Side-chain replacements in a minibinder against CopZ

The target is the copper chaperone CopZ from Bacteroidota.

Target sequence: MYADTKQILIFKTNIRTPKDHHAVKNSLDTHQQISQWNIDMQDVDCVLRIESYQVKTHEIIALINSQGYQCSELE

Starting binder sequence: SIFRDANELAQALFPGEPPRRRLKRAYLILQTLLAQPVGPEAAGYLQELLDFIQRQVRERGSPETRRRMAARFARAERVIRALQ

This is the structural model for those sequences.
């Protein structure tokens, strides 16, 4: 049995405060294809890290935008 | 934490400079993948990430930073070799 490699997606966001974090937490926690996530809200880029096997970058961007926040790949 | 490690390395290599997004991204991806089972298909990508980070440390790192990172690089190299 081979192990599938998770994809690691890294984003810049404007999720900066505990209120912002709370606003996106449920959407991220309940997403069936997100294995793990974390946000560095003290980073100037408010970096969001996603671990997933199949989720694409545009899906995460749309999810975060739907909660009223900016999100783009960290370049 | 993984974020703290990435931020500390970026600050050590580029003190007083703007955020080093490419370095932080590469380090976060590498550390995340190395903390989990990965398949052989990842070996090339992991090597690219490691090469980039090693170059930054070689070109900009203090002797202390180079010593601190050496063990982490050696571990990463062993994992990548085992995939191939």

Every binding outcome here is computed from the interface of a predicted structure, so neither structures nor outcomes are measured.

The first variant makes the replacements Q36S and I53A in the starting design, the initial incumbent. Binder loop residue Gln36 rests against target Lys6, while Ile53 in helix 3 has no consistent target contact. Bearing both replacements, the binder is predicted to bind far less strongly. No reliable complex emerges, and a lost loop contact cannot be distinguished from a weakened fold as the cause.

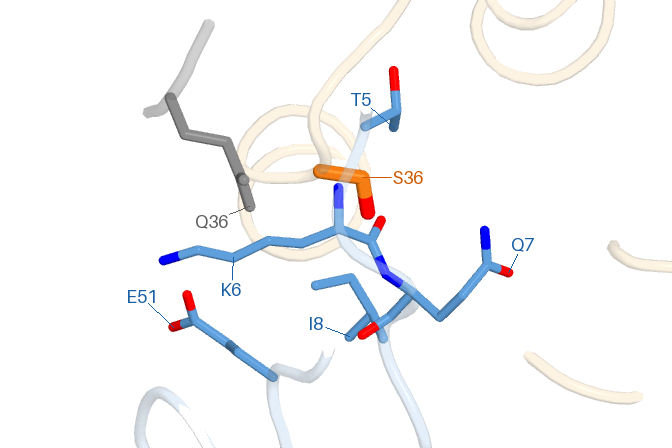
Q36S is overlaid on the incumbent's pose near target Lys6 and Glu51, with the old side chain gray, the new one orange and target residues blue. Only one of the repeated predictions is pictured each time, with dashes for its possible hydrogen bonds; the description keeps to bonds found in a majority of the models.

N7Y and P37A alter binder Asn7 in helix 1, which hydrogen-bonds to target Asp40, and loop residue Pro37, which grazes target Ala3 and Asp4. The predicted result is a large loss in affinity. The binding geometry becomes uncertain; tyrosine may be too bulky to preserve the hydrogen bond, or the loop may need proline's rigidity.

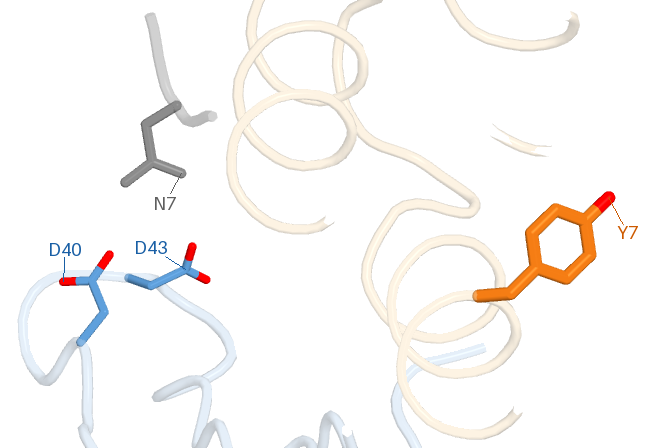
N7Y is overlaid on the incumbent's pose beside target Asp40 and Asp43.

R25M and I29M lie in binder helix 2, where Arg25 contacts target Ile10 and Leu74, and Ile29 meets target Ile8 and Ile10. This variant is modelled as a much weaker binder than the incumbent. It has no well-defined placement, suggesting that hydrophobicity alone does not satisfy this nonpolar patch.

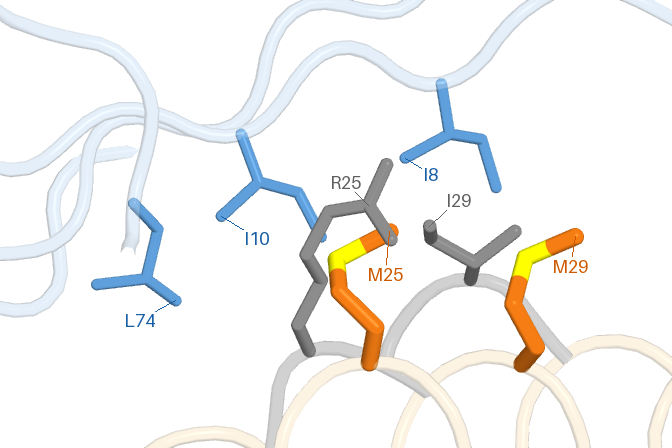
R25M and I29M are shown with target Ile8, Ile10 and Leu74.

R25M is next paired with L33K, changing the helix 2 residues that cover target Ile10 and Leu74 and target Ile8, respectively. Against the target, the variant is predicted to perform far worse than the incumbent. Its contacts cannot be assigned, though a lysine charge beside target Ile8 is one plausible cost.

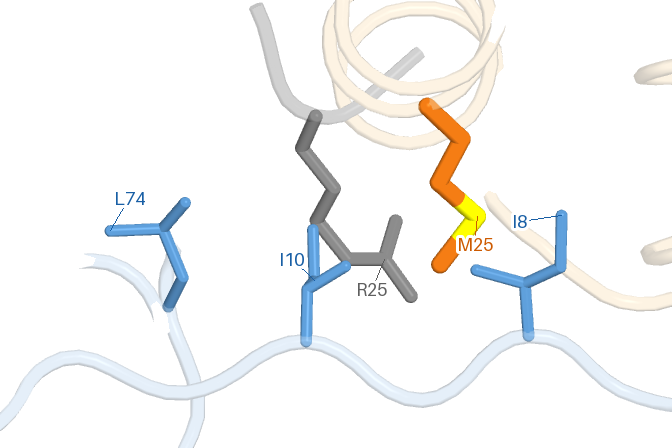
R25M is shown with target Ile8, Ile10 and Leu74.

I29L alone exchanges the binder side chain lying over target Ile8 and Ile10 for its isomer. All told, the variant is expected to bind far more weakly. No dependable pose is found. Because leucine preserves size and hydrophobicity, this strand surface probably requires the shape of isoleucine, which branches nearer the backbone.

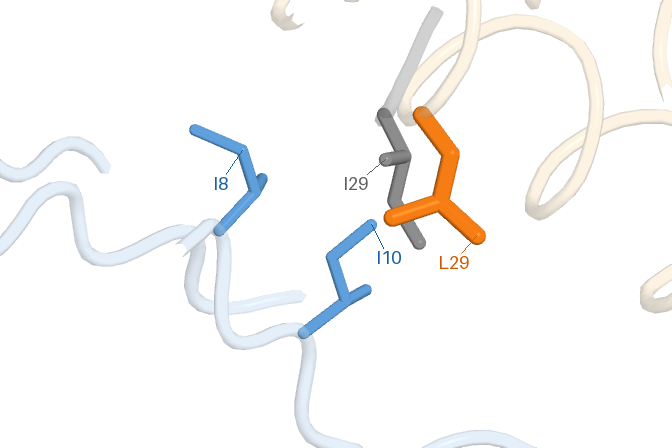
I29L is shown with target Ile8 and Ile10.

P19K and R21L replace binder loop residue Pro19, which touches target Val44, and Arg21 in helix 2. The arginine forms a salt bridge with target Asp45 and lies against Leu74 and Glu75, near the like charge of target Lys12. For this variant, predicted binding deteriorates. Binder Lys19 pairs with target Asp43 and Asp45, contacts Leu74 and makes a main-chain hydrogen bond with Glu75, while binder Leu21 disengages. The new bonds apparently fail to offset that loss and the separation of binder Asn7, Ile29 and Gln36 from target Asp40, Ile10 and Lys6, respectively.

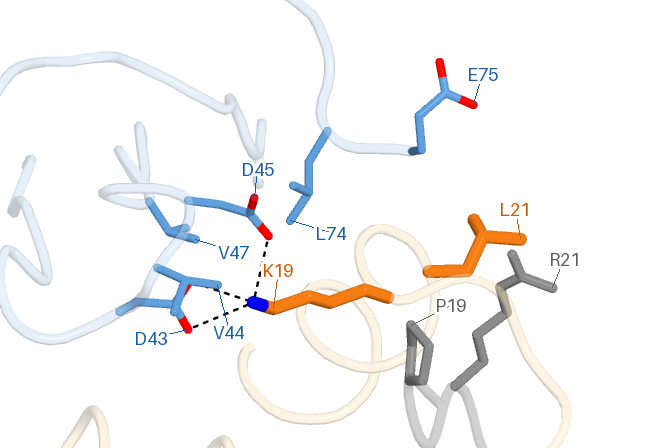
R21L and P19K are shown near target Asp43, Asp45, Leu74 and Glu75, with the old binder overlaid on the new pose.

N7H and R25V change binder Asn7, the hydrogen-bond partner of target Asp40, and Arg25, which spans target Ile10 and Leu74. With these replacements, the binder is predicted to bind much less strongly. It cannot be placed with confidence. Valine may lack the reach of arginine, and histidine may not reproduce the bonding geometry of asparagine.

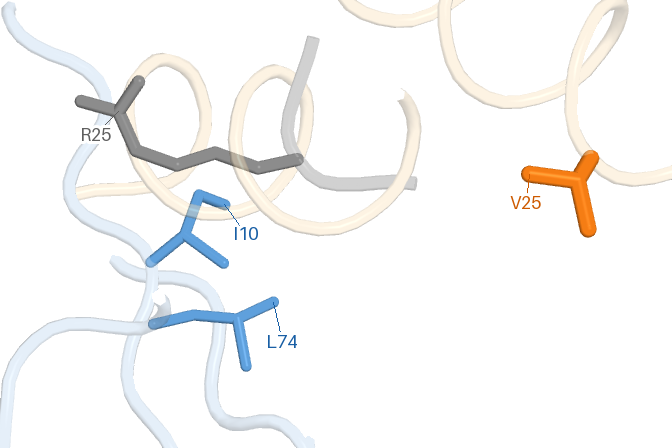
R25V is overlaid on the incumbent's pose beside target Ile10 and Leu74.

P18E and G44A affect binder Pro18 in a loop and Gly44 in helix 3, neither in sustained contact with the target. The prediction points to a gain in affinity, and the variant becomes the incumbent. Neither new residue engages the target, so contacts do not explain the gain. Alanine may stabilize the helix, but its effect is not isolated.

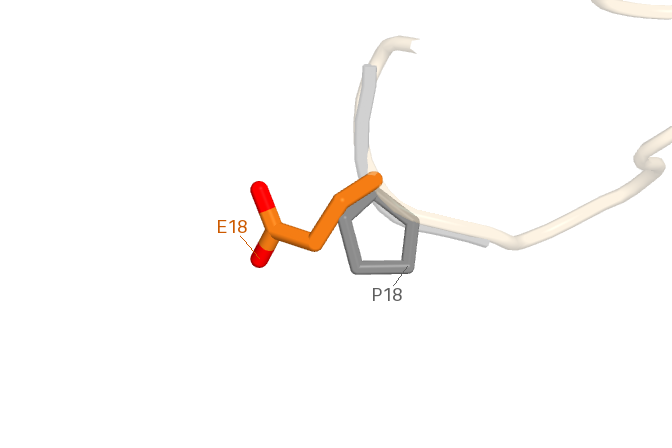
P18E is shown, with no target residue close enough to draw.

L33Q puts an amide in place of the helix 2 leucine that rests on target Ile8. The variant is computed to be a weaker binder than the incumbent. Binder Gln33 still touches Ile8 and adds a hydrogen bond to the backbone of target Lys6, which probably does not repay the cost of partly burying a polar group.

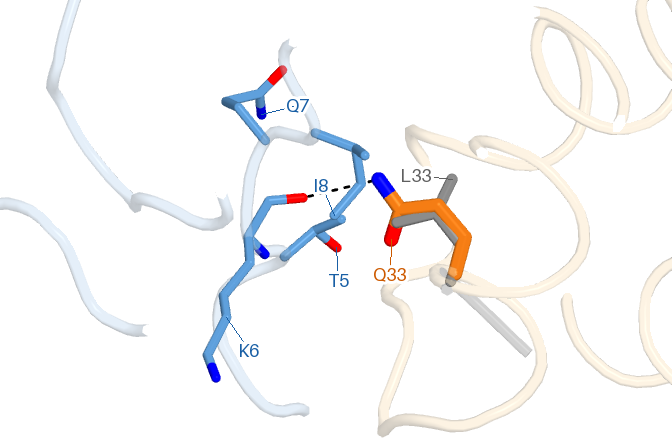
L33Q is shown with target Lys6 and Ile8.

L28W and G39I enlarge binder Leu28 in helix 2, which sits on target Ile10, and loop residue Gly39, whose backbone hydrogen-bonds to target Thr5. In the prediction, the variant performs far worse than the incumbent. No credible bound arrangement results. Tryptophan may crowd the interface, or isoleucine may disfavor a loop conformation open to glycine.

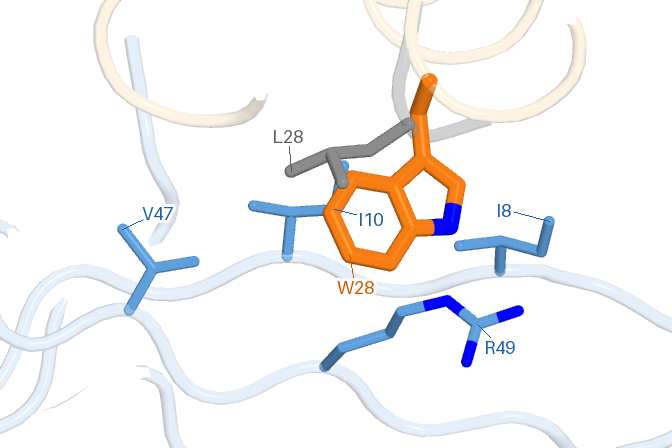
L28W is shown with target Ile8, Ile10, Val47 and Arg49.

P19R and I29Y change binder Pro19, now only brushing target Val44 and Asp45, and Ile29, seated on target Ile8 and Ile10. Overall, the variant is predicted to bind much more weakly. Its position is unresolved. A poorly fitting aromatic ring would agree with the shape sensitivity seen for I29L, although the arginine may contribute.

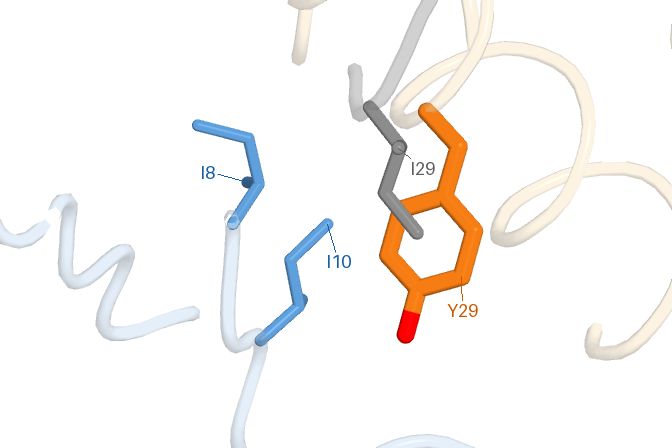
I29Y is shown with target Ile8 and Ile10.

I29R and Q36G replace the same binder isoleucine and Gln36, which lightly touches target Lys6 and Ile8. For this variant, modelled binding deteriorates sharply. No trustworthy complex is obtained. A charge over the target's two isoleucines is a likely penalty, and glycine may also loosen the loop.

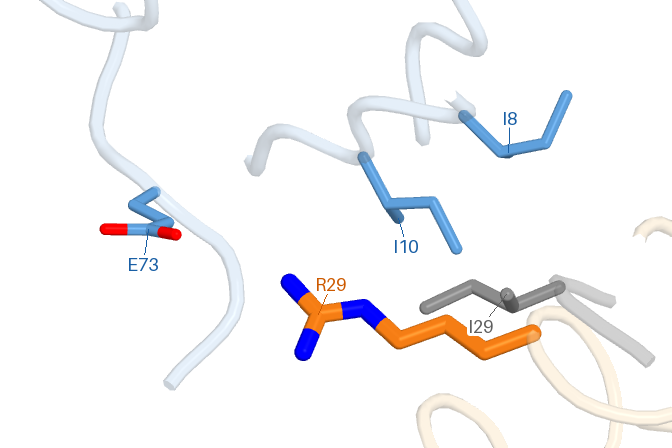
I29R is shown with target Ile8, Ile10 and Glu73.

F3I removes the helix 1 aromatic ring that lies across target Asn38, Ile39, Asp40 and Arg49. Bearing F3I, the binder is expected to bind less strongly. Its Ile3 contacts target Asp40, Asp43 and Val47. Binder Arg22 gains a main-chain hydrogen bond with target Glu75, and binder Lys24 gains a salt bridge to target Asp45 and contact with Leu74. However, binder Asn7 loses its bond to target Asp40, and binder Arg21 and Ile29 no longer rest against target Asp45 and Ile10, respectively. The broad, flat ring therefore seems to hold the binder in register.

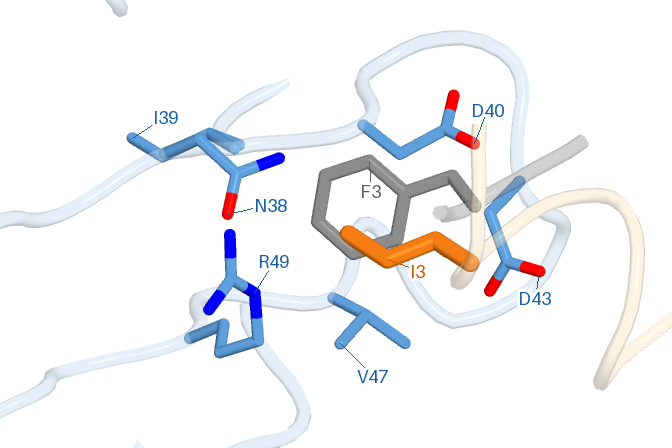
F3I is shown with target Asn38, Ile39, Asp40, Asp43, Val47 and Arg49.

P19G removes the binder proline that skims target Val44 and Asp45. The computed outcome is a gain in affinity, and the replacement is carried forward. Gly19 has no persistent target contact, and binder Glu41 now approaches the like-charged target Asp4. Neither change explains the gain, although a freer loop might let the helices seat better.

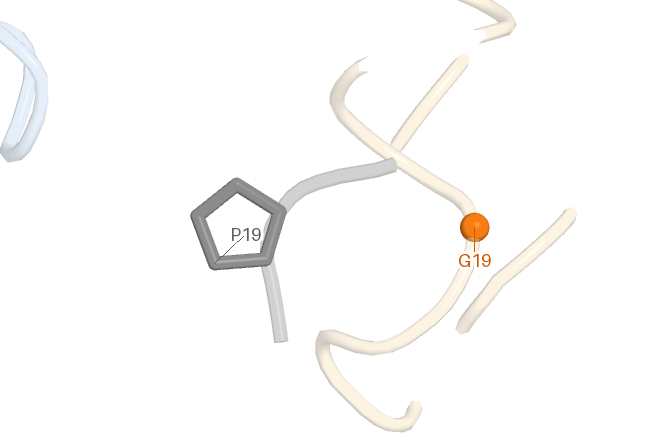
P19G is shown with the old binder overlaid on the new pose and no target residue close enough to draw.

Q31L and A71S alter binder Gln31 in helix 2 and Ala71 in helix 4, both without regular target contact. The variant is predicted to be a stronger binder and becomes the incumbent. The new residues also stay off the target, but binder Ile2 now meets target Arg49, and binder Glu41 is no longer close to target Asp4. An indirect adjustment of the fit is plausible, with neither replacement individually credited.

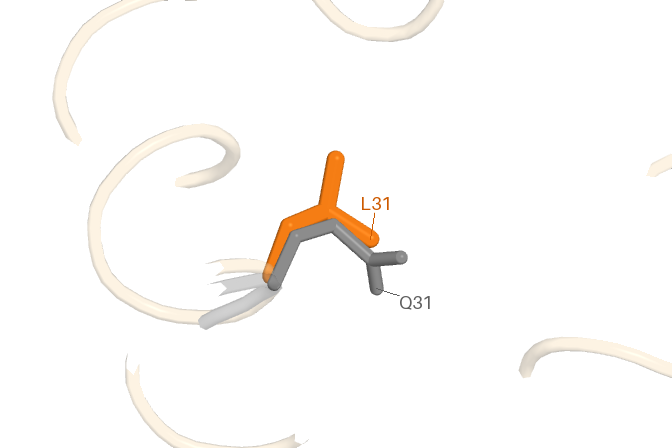
Q31L is shown, with no target residue within drawing range.

V38R and E41L change two binder partners of target Thr5: loop residue Val38 leans on it, and Glu41 in helix 3 hydrogen-bonds to its backbone and side chain. The variant is predicted to perform worse than the incumbent. Neither new residue holds the target, although binder Gln36 gains a hydrogen bond to target Lys6. The looser grip on Thr5 probably accounts for the decline.

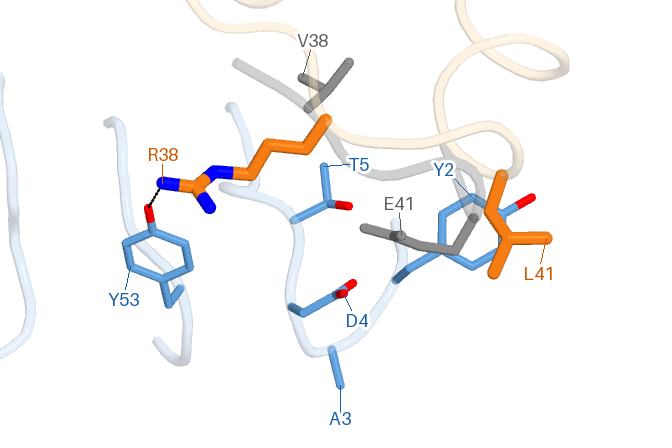
E41L and V38R are shown with target Ala3, Asp4 and Thr5.

V38P and Y45T replace binder Val38, adjoining target Thr5, and Tyr45 in helix 3, which has no stable target contact. On balance, the variant is predicted to bind about as well, and the incumbent is retained. Binder Pro38 contacts target Lys6, and binder Gln36 trades its hydrogen bond to target Glu51 for one from its own backbone to Lys6. These exchanges may roughly cancel.

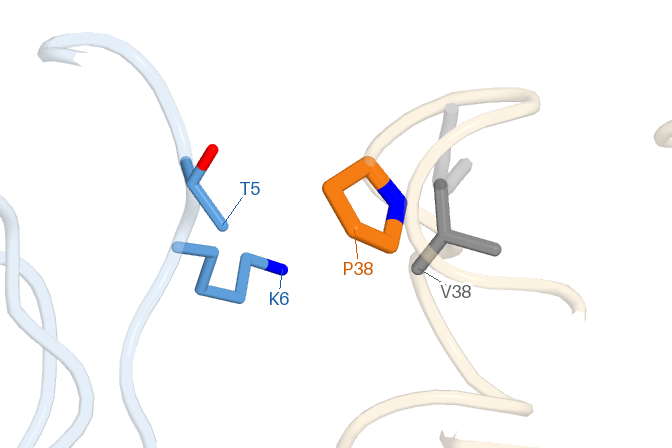
V38P is shown with target Thr5 and Lys6.

Q36H and V38K alter the binder loop, where Gln36 hydrogen-bonds to target Glu51 and Val38 touches target Thr5. For this variant, predicted binding persists essentially unchanged, and the incumbent stays. Binder His36 hydrogen-bonds to and lies against Glu51, while binder Lys38 maintains contact with Thr5, so both appear to fill their predecessors' roles.

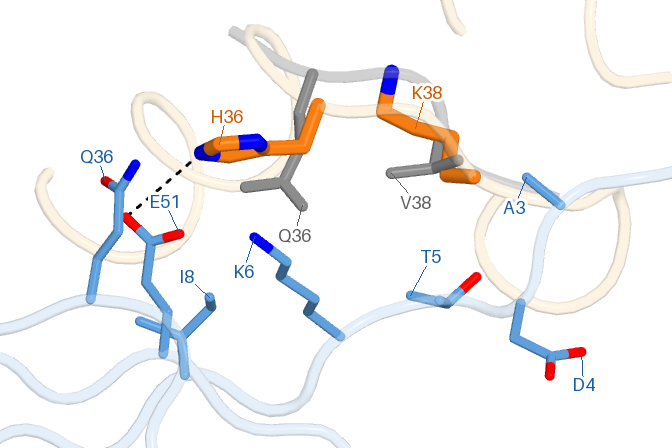
Q36H and V38K are shown with target Thr5, Lys6 and Glu51.

The best design overall carries P18E, P19G, Q31L, G44A and A71S. Its interface is confidently modelled, and it is predicted to bind far better than the starting design.

Final binder sequence: SIFRDANELAQALFPGEEGRRRLKRAYLILLTLLAQPVGPEAAAYLQELLDFIQRQVRERGSPETRRRMASRFARAERVIRALQ

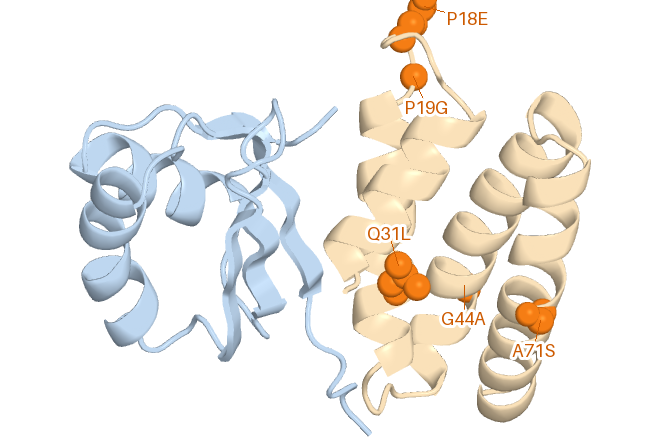
The final complex is shown with the target pale blue, the binder pale orange and side chains differing from the start as orange spheres.

The predictions favor a closely fitted helix 2 over target Ile8 and Ile10, formed by binder Leu28, Ile29, Leu33 and the long side chain of Arg25, with Thr32 hydrogen-bonding to target Arg49. Single replacements support isoleucine at binder position 29, a nonpolar side chain at 33 and an aromatic ring at 3. Around this core, the favored designs pair binder Asn7, Arg21 and Lys24 with target Asp40, Asp45 and Asp43, respectively, and hold target Thr5 through binder Glu41 and the Gly39 backbone, although none of these is tested alone.

Binder positions 36 and 38 tolerate some variation when their contacts are kept or exchanged, and the predicted gains all come from positions with little or no target contact. The predictions thus favor tuning the loops and helices around the interface, while avoiding charge, polarity, extra bulk or altered branching among its central nonpolar residues.